Engineer: This site offers an exposed strand edge, whose backbone needs hydrogen-bond partners, beside a hydrophobic patch that needs covering. How does a 73-residue minibinder satisfy both? The target is a nuclear transport factor 2 family protein from Mycobacterium sp.

Target sequence: MSASDCEVMKEFFECFATGDIPGCMARMHDDCVLVEGEGLPHSGTFVGGEGFLQLVTKIGQIYSGAMLSEVVVYDAGEYVVARMIGTFTSRSNGLTVSQPITEHYWLTGGKVTRADVYYKDPSAFDALTADAEVSA

Starting binder: KKLTKKEKLKLLKKKLKKIKKEYKKKYKTNFFVFVLDPDGRISFYIFSKSKDSEKDLKLFQLMQKELKKVNKQ

In silico complex, binder last:
């Protein structure tokens, strides 16, 4: 674990920020396990670079728009912490949730092996799926 | 009157280009990825590197407004 892990994650976010999804995937171990929160419409466990692509696709299918803002990456010693504000608008009812997200990344050999993602208030997303029962 | 999926995406990209031109210095650090699902619905991602969260939120709201107009066409 080193400052170089933090630089890899900064590069990962630069790739994502420019739409370079292959660059994101190249920085992930094939067996990398990414857990995207709990109790969210897009929650799940995603494996490897293909799993990351599946998550991005799932988010686009559920939400008409998403924004990651105020992204800051910290070297936390054993792992890397990324903090951000996530803003999501539901396709089905147009409601928007905006809240802090914290992501924890473990790297080996310069590639992500594990990622745990935490939302401050996952229950706020309950309102974003309520119209699945009412959608026309 | 009704636009195809490709025409909707082209229209949205044109509107994004206009917004970027008007707000170039403020939003040049924001990047957009569009996702087109099999049902022809369009969504967007914004990755913001700006330090102005209030203006980032206004951009997000503006893009949502433009997306609604495009999807109605």
């Amino acid at each position: 674990m080193s400052a170089s892990d933090c630089e890899v994650m900064k590069e990962f976010f630069e790739c994502f920020a420019t739409g370079d999804i292959p660059g994101c995937m190249a920085r992930m171990h094939d067996d990398c396990v990414l857990v995207e929160g709990e109790g969210l419409p897009h929650s799940g466990t995603f494996v490897g670079g293909e799993g990351f692509l599946q998550l991005v696709t799932k988010i686009g299918q559920i939400y008409s728009g998403a924004m990651l803002s105020e992204v800051v990456v910290y070297d936390a010693g054993e792992y890397v912490v990324a903090r951000m504000i996530g803003t999501f608008t539901s396709r089905s009812n147009g409601l928007t949730v905006s809240q802090p997200i914290t992501e924890h990344y473990w790297l080996t050999g310069g590639k992500v092996t594990r990622a745990d993602v935490y939302y401050k208030d996952p229950s706020a997303f309950d309102a974003l799926t309520a119209d699945a029962e009412v959608s026309a | 009157k009704k636009l195809t999926k490709k025409e909707k995406l082209k229209l949205l990209k044109k509107k994004l280009k206009k917004i970027k031109k008007e707000y170039k210095k403020k939003y040049k650090t924001n990047f957009f990825v569009f996702v087109l699902d099999p049902d022809g619905r369009i969504s967007f991602y914004i990755f913001s590197k700006s330090k102005d969260s209030e203006k980032d939120l206004k951009l997000f709201q503006l893009m949502q407004k433009e997306l609604k107009k495009v999807n109605k066409q």

Analyst: All structures and binding outcomes here come from computational prediction, not measurement. The binder's second strand pairs with target Ser64, Ala66 and Leu68. Its Tyr45 and Phe47 cover the patch around target Phe16, while its second helix lays Phe60 across the target's sheet.

Engineer: Does a variant with D37S and F47L retain, exceed or fall short of the starting design's binding?

Analyst: It falls short in the prediction. Leu47 keeps target Phe13, Ala17, Leu68 and Val71 but loses Phe16, so the smaller side chain may cover the patch less well. Binder residue 37 only grazes the target in either form.

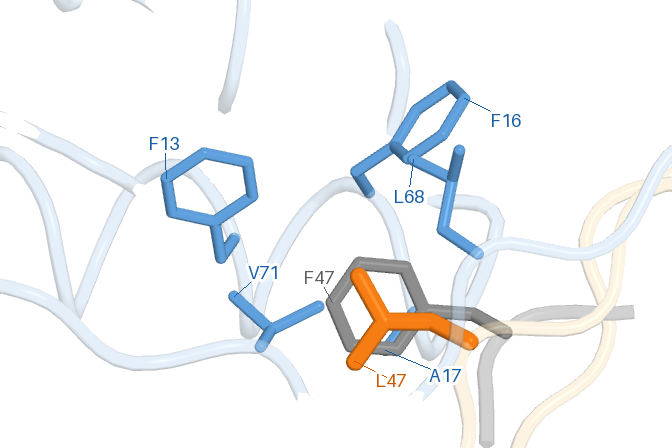
F47L beside target Phe13, Phe16 and Leu68, with the old side chain gray, the new one orange and target residues blue. The close-ups each come from a single predicted structure, whose polar contacts are dashed; the text goes by what most predictions agree on, which may be fewer bonds.

Engineer: Do F44H and F47W improve, impair or maintain binding?

Analyst: They likely impair it severely, and the binder cannot be placed reliably. Histidine adds polarity to the pairing strand, and tryptophan may be too bulky for the space by target Phe16 and Leu68. Either could be responsible.

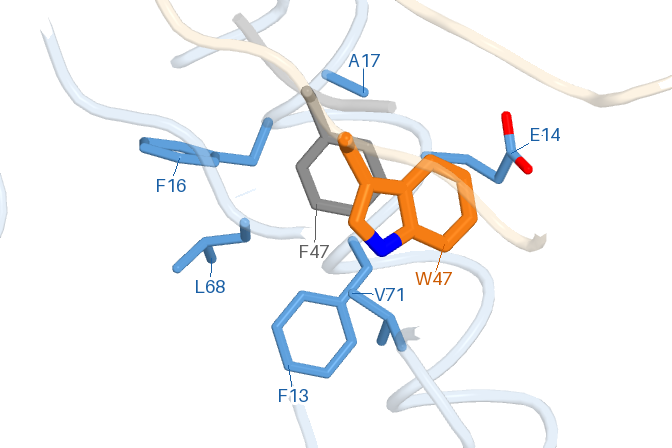
F47W near target Phe13, Phe16, Ala17 and Leu68.

Engineer: What is the verdict on R41W with S43L: tighter, looser or the same?

Analyst: Looser, as predicted, with no dependable binding geometry. Removing binder Arg41 ends a like-charge pairing with target Arg91, but leucine cannot make Ser43's hydrogen bond to the backbone of target Gly60. Two larger hydrophobic groups may suit this polar corner poorly.

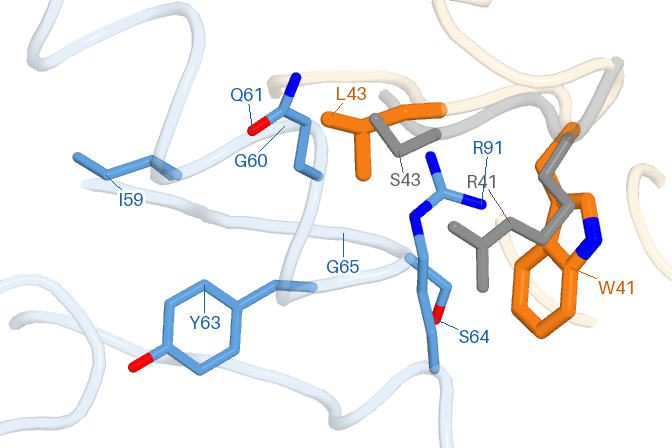
S43L and R41W near target Gly60, Ser64 and Arg91.

Engineer: What are L57I and F60S likely to do to binding?

Analyst: Likely diminish it greatly, and the placement becomes uncertain. Binder Leu57 only brushes target Met67, whereas Phe60 spans Gly65, Ala66, Met67, Thr87 and Thr89. Serine cannot cover that surface, making it the likelier cause.

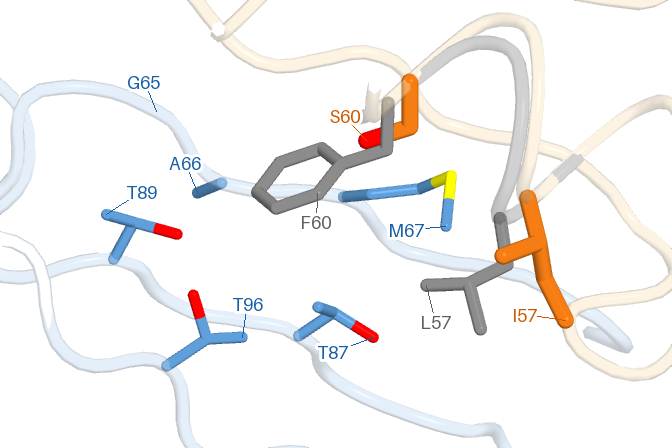
F60S and L57I, laid onto the earlier design's pose, near target Gly65, Met67, Thr87 and Thr89.

Engineer: If we swap in F44L and Y45F, does the binder hold on any differently?

Analyst: Yes, it is predicted to hold on far better, and this becomes the running best. Leu44 keeps the backbone bonds to target Ser64 and Ala66 but no longer rests against Gly65. Phe45 gives up tyrosine's hydrogen bond to the Val56 backbone and sits against target Phe16, Ala66 and Leu68. Binder Phe32 now reaches target Ala17 and Thr18, and binder Phe34 reaches Phe16. Better coverage of the patch may explain the gain, though neither mutation can claim it alone.

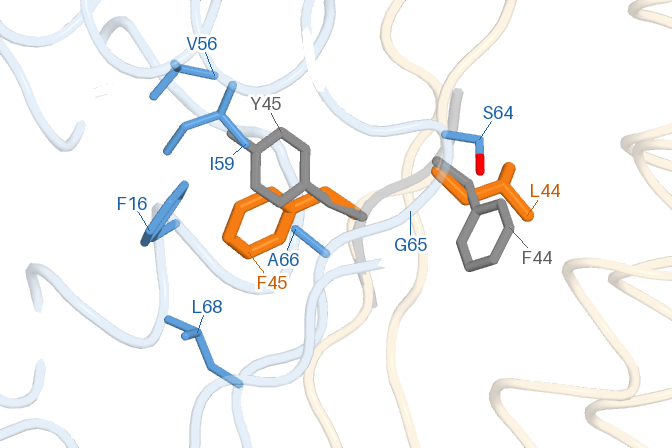
Y45F and F44L beside target Phe16, Ser64, Ala66 and Leu68.

Engineer: Which direction does binding move when L36F and L44F go into that design?

Analyst: Steeply downward in the prediction. Residue 36 shifts from target Val56 to Gly60, and binder Phe34 loses target Phe16. Phe44 keeps the strand pairing and adds contact with Ser64 and Gly65, but the larger rings may disturb how the binder sits.

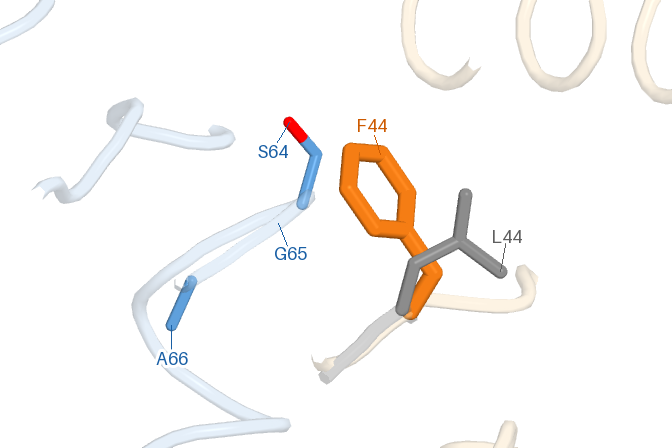
L44F beside target Ser64, Gly65 and Ala66.

Engineer: Does the L36M, F47L variant retain, exceed or fall short of the running best?

Analyst: Its predicted binding falls far short. Met36 lets go of target Val56, and Leu47 keeps only Ala17, losing Phe13, Leu68 and Val71. Binder Phe32 and Phe34 also lose their contacts, so much of the patch appears uncovered.

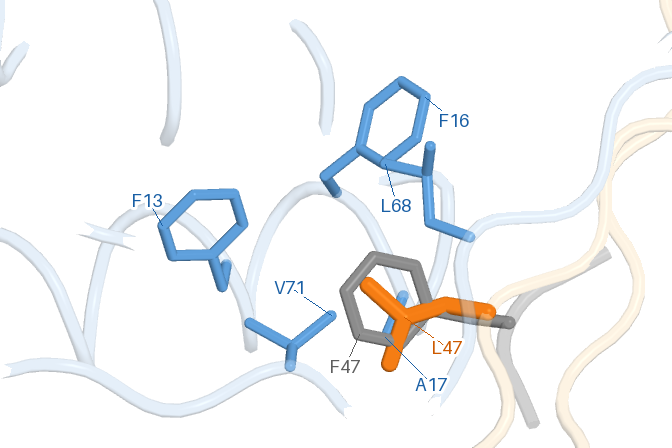
F47L near target Phe13, Ala17, Leu68 and Val71.

Engineer: Would you estimate that I46R and F60Y improve, impair or maintain binding?

Analyst: They likely impair it badly. Arg46 keeps the backbone pairing but puts a charge beside hydrophobic target Met67. Tyr60 gains hydrogen bonds to target Thr89 and the Gly65 backbone while losing Phe88 and Thr96. Those bonds may not repay the cost of taking polar groups out of water.

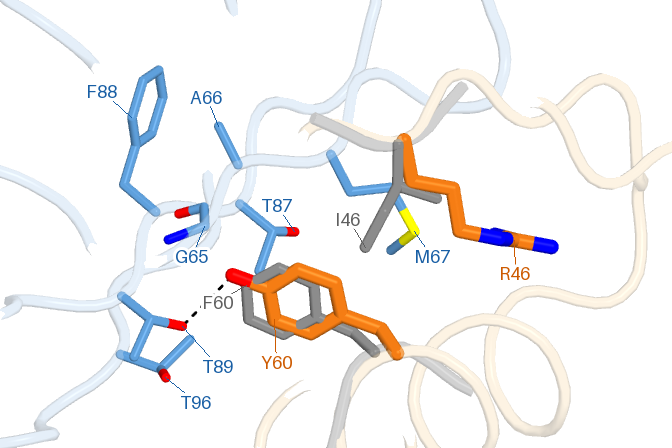
F60Y and I46R near target Gly65, Met67, Thr89 and Thr96.

Engineer: Tighter, looser or the same with F45M and S48E?

Analyst: Much looser in the prediction, with no trustworthy arrangement of the complex. Flexible methionine replaces the ring against target Phe16, and glutamate replaces a small residue beside Ser69, near acidic Glu70. Lost packing and charge repulsion are both plausible.

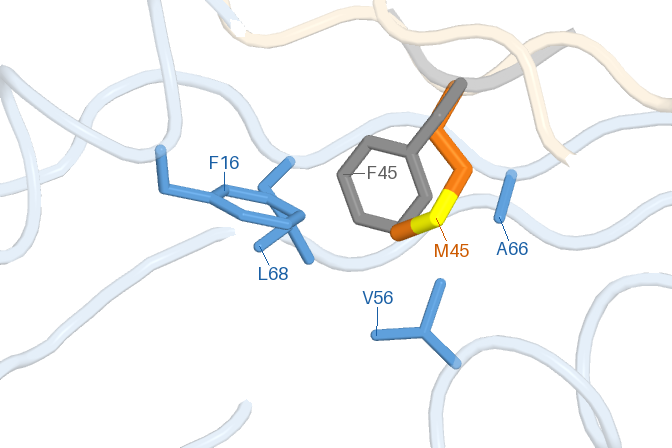
F45M near target Phe16, Val56, Ala66 and Leu68.

Engineer: What should D39S and Q64N do to binding?

Analyst: Likely diminish it sharply. Binder Gln64 hydrogen-bonds to target Ser64, and asparagine, a carbon shorter, seems unable to reach. Binder Ser43 also loses its bonds to the backbone of target Tyr63 and Ser64. Residue 39 stays at the margin of target Gln61.

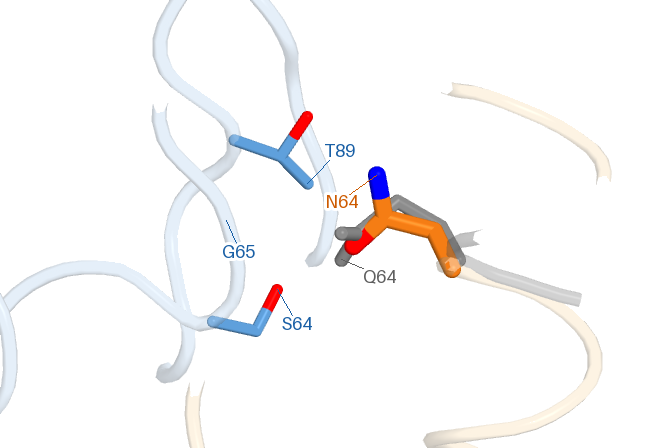
Q64N near target Ser64, Gly65 and Thr89.

Engineer: With P38V and D56N swapped in, does the hold change?

Analyst: Yes, it is predicted to hold on better, so both mutations join the running best. Val38 lies against target Thr57 and Gln61, where proline touched Gly60 and Gln61. Asn56 has little target contact, but it removes a negative charge near target Glu70, and binder Ser48 gains backbone pairing with that residue. Both relieved repulsion and new packing could contribute.

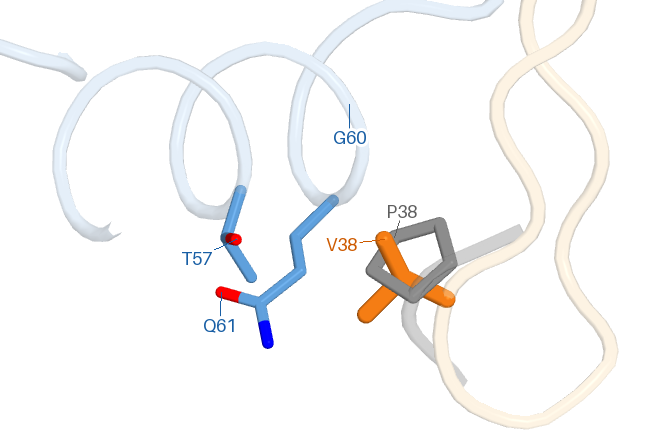
P38V beside target Thr57, Gly60 and Gln61.

Engineer: Which way does binding move from there with T29V and L44F?

Analyst: Downward, by prediction. Binder residue 29 has no lasting target contact either way. Phe44 again adds contact with target Ser64 and Gly65, so the contacts do not explain the loss. Both returns to phenylalanine fare worse, which suggests leucine suits this position, although each comes with another mutation.

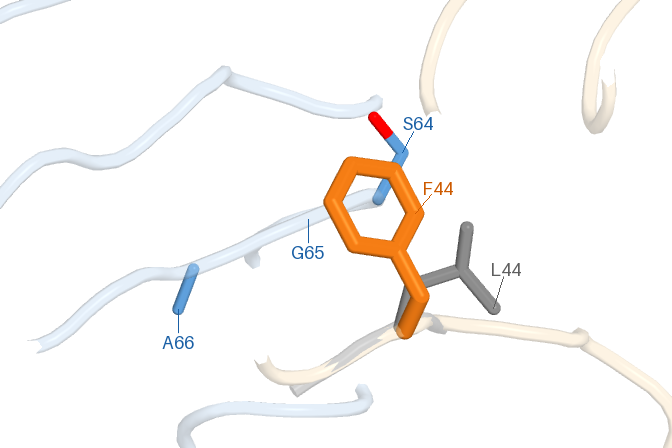
L44F near target Ser64, Gly65 and Ala66.

Engineer: Does a variant carrying S53H and N56F retain, exceed or fall short of the running best?

Analyst: It falls well short in the model. His53 hydrogen-bonds to target Ser69 and Ser98, Phe56 meets Met67, and the strand pairing lengthens. However, binder Ser43 loses its packing against target Ser64, and binder Phe60 loses Phe88. The added bulk may shift the binder, but the contacts explain so large a drop poorly.

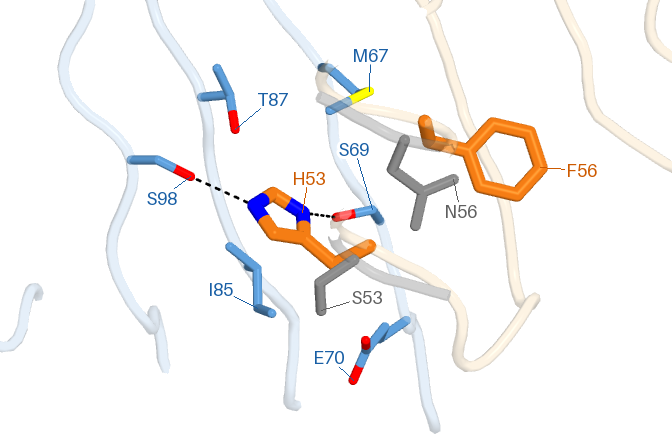
S53H and N56F near target Met67, Ser69, Glu70 and Ser98.

Engineer: Do you expect R41E and F45Y to improve, impair or maintain binding?

Analyst: They likely maintain it, and the running best stays unchanged. Glu41 forms a salt bridge with target Arg91, and Tyr45 still covers Phe16, Val56 and Ile59. Binder Leu36 loses target Val56, and binder Ser48 loses its pairing with Glu70. Gains and losses may cancel, or both mutations may be nearly neutral.

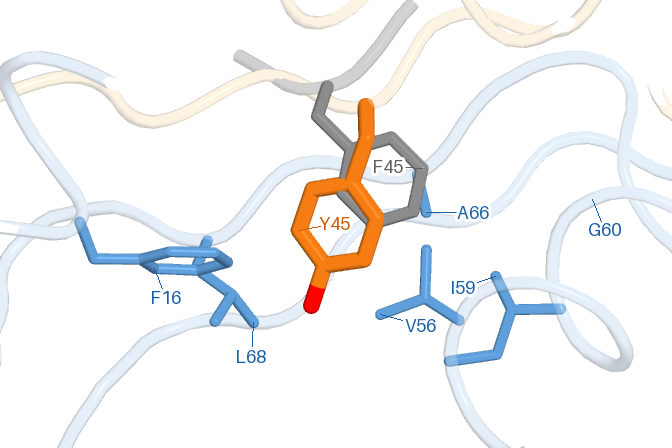
F45Y beside target Phe16, Val56, Ile59 and Leu68.

Engineer: And the verdict on S50H with N56P?

Analyst: Far looser, according to the prediction. His50, like the serine, only skims target Glu70. Pro56 touches target Met67, but proline lacks a backbone NH and may distort the binder's helix. That would fit the loss of binder Ser48's pairing with Glu70 and of Phe60's contact with target Phe88.

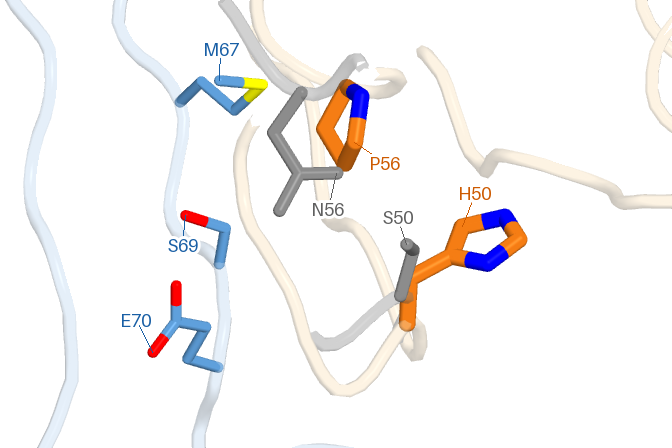
N56P and S50H near target Met67, Ser69 and Glu70.

Engineer: What is the likely effect of S43D and K51R?

Analyst: They likely diminish binding greatly, leaving the binder's position unresolved. Ser43 hydrogen-bonds to target Arg91 and the backbone of Gly60 and Tyr63. Aspartate might attract Arg91, but it cannot donate a hydrogen bond to a backbone carbonyl. K51R keeps the charge at a peripheral position and seems the lesser suspect.

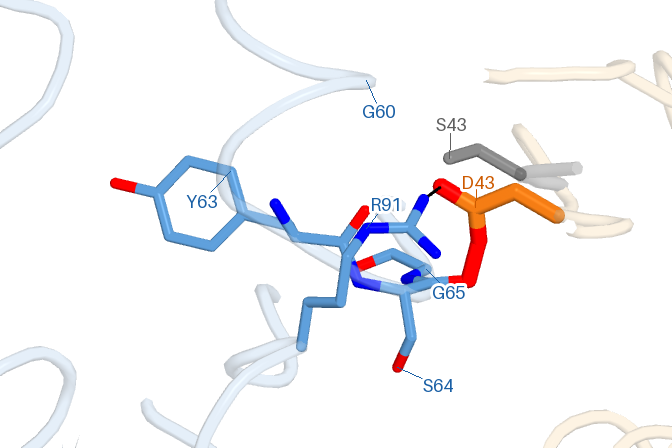
S43D near target Gly60, Tyr63, Ser64 and Arg91.

Engineer: If we swap in S53K and L67Y, does the binder grip differently?

Analyst: Yes, it is predicted to lose some hold. Lys53 replaces a hydrogen bond to target Glu70 with a salt bridge, and Tyr67 stays against target Ser64 while adding a hydrogen bond to Arg91. Binder Ser48, though, loses its backbone pairing with Glu70. The new side-chain bonds may be worth less than that pairing.

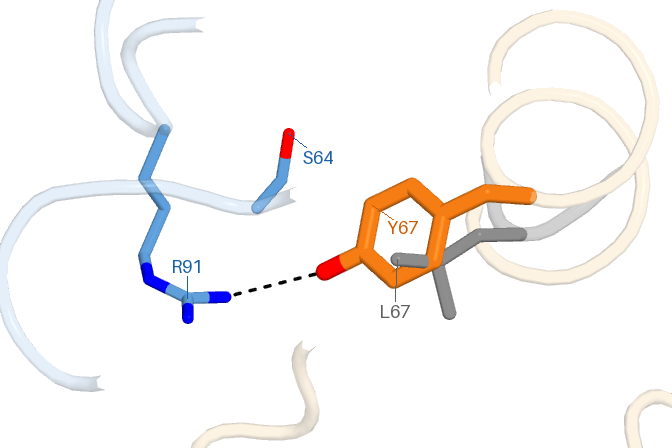
L67Y beside target Ser64 and Arg91.

Engineer: Which design is best overall?

Analyst: The one carrying P38V, F44L, Y45F and D56N. It is predicted to bind far better than the start, with a confidently modelled interface.

Final binder: KKLTKKEKLKLLKKKLKKIKKEYKKKYKTNFFVFVLDVDGRISLFIFSKSKDSEKNLKLFQLMQKELKKVNKQ

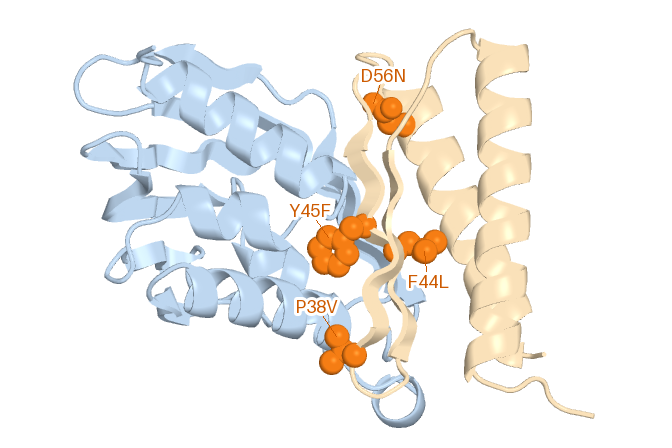
The final complex, with the target pale blue, the binder pale orange and the side chains that differ from the start as orange spheres.

Engineer: What does this target want from a binder?

Analyst: The mutations come in pairs, so preferences at single positions are inferences. The predictions favor a strand whose residues 44, 46 and 48 pair with the target's edge from Ser64 to Glu70, with leucine at 44, isoleucine at 46 and serine at 48. Over the target's Phe16 patch they favor phenylalanine at 47 and an aromatic ring at 45, where tyrosine appears tolerable, supported by binder Phe32, Phe34, Leu36 and Val38.

On the binder's helix, they favor Phe60 across the target's sheet, Gln64 reaching target Ser64, and small, neutral polar residues at 53 and 56 near target Glu70. Position 43 appears to need a small hydrogen-bond donor such as serine.

They disfavor shrinking or enlarging Phe47, adding charge at 43, 46 or 48, making 60 polar, and putting bulk or proline at 56. Extra hydrogen bonds and salt bridges do not by themselves raise predicted binding, so hydrophobic coverage and strand pairing are the features to preserve.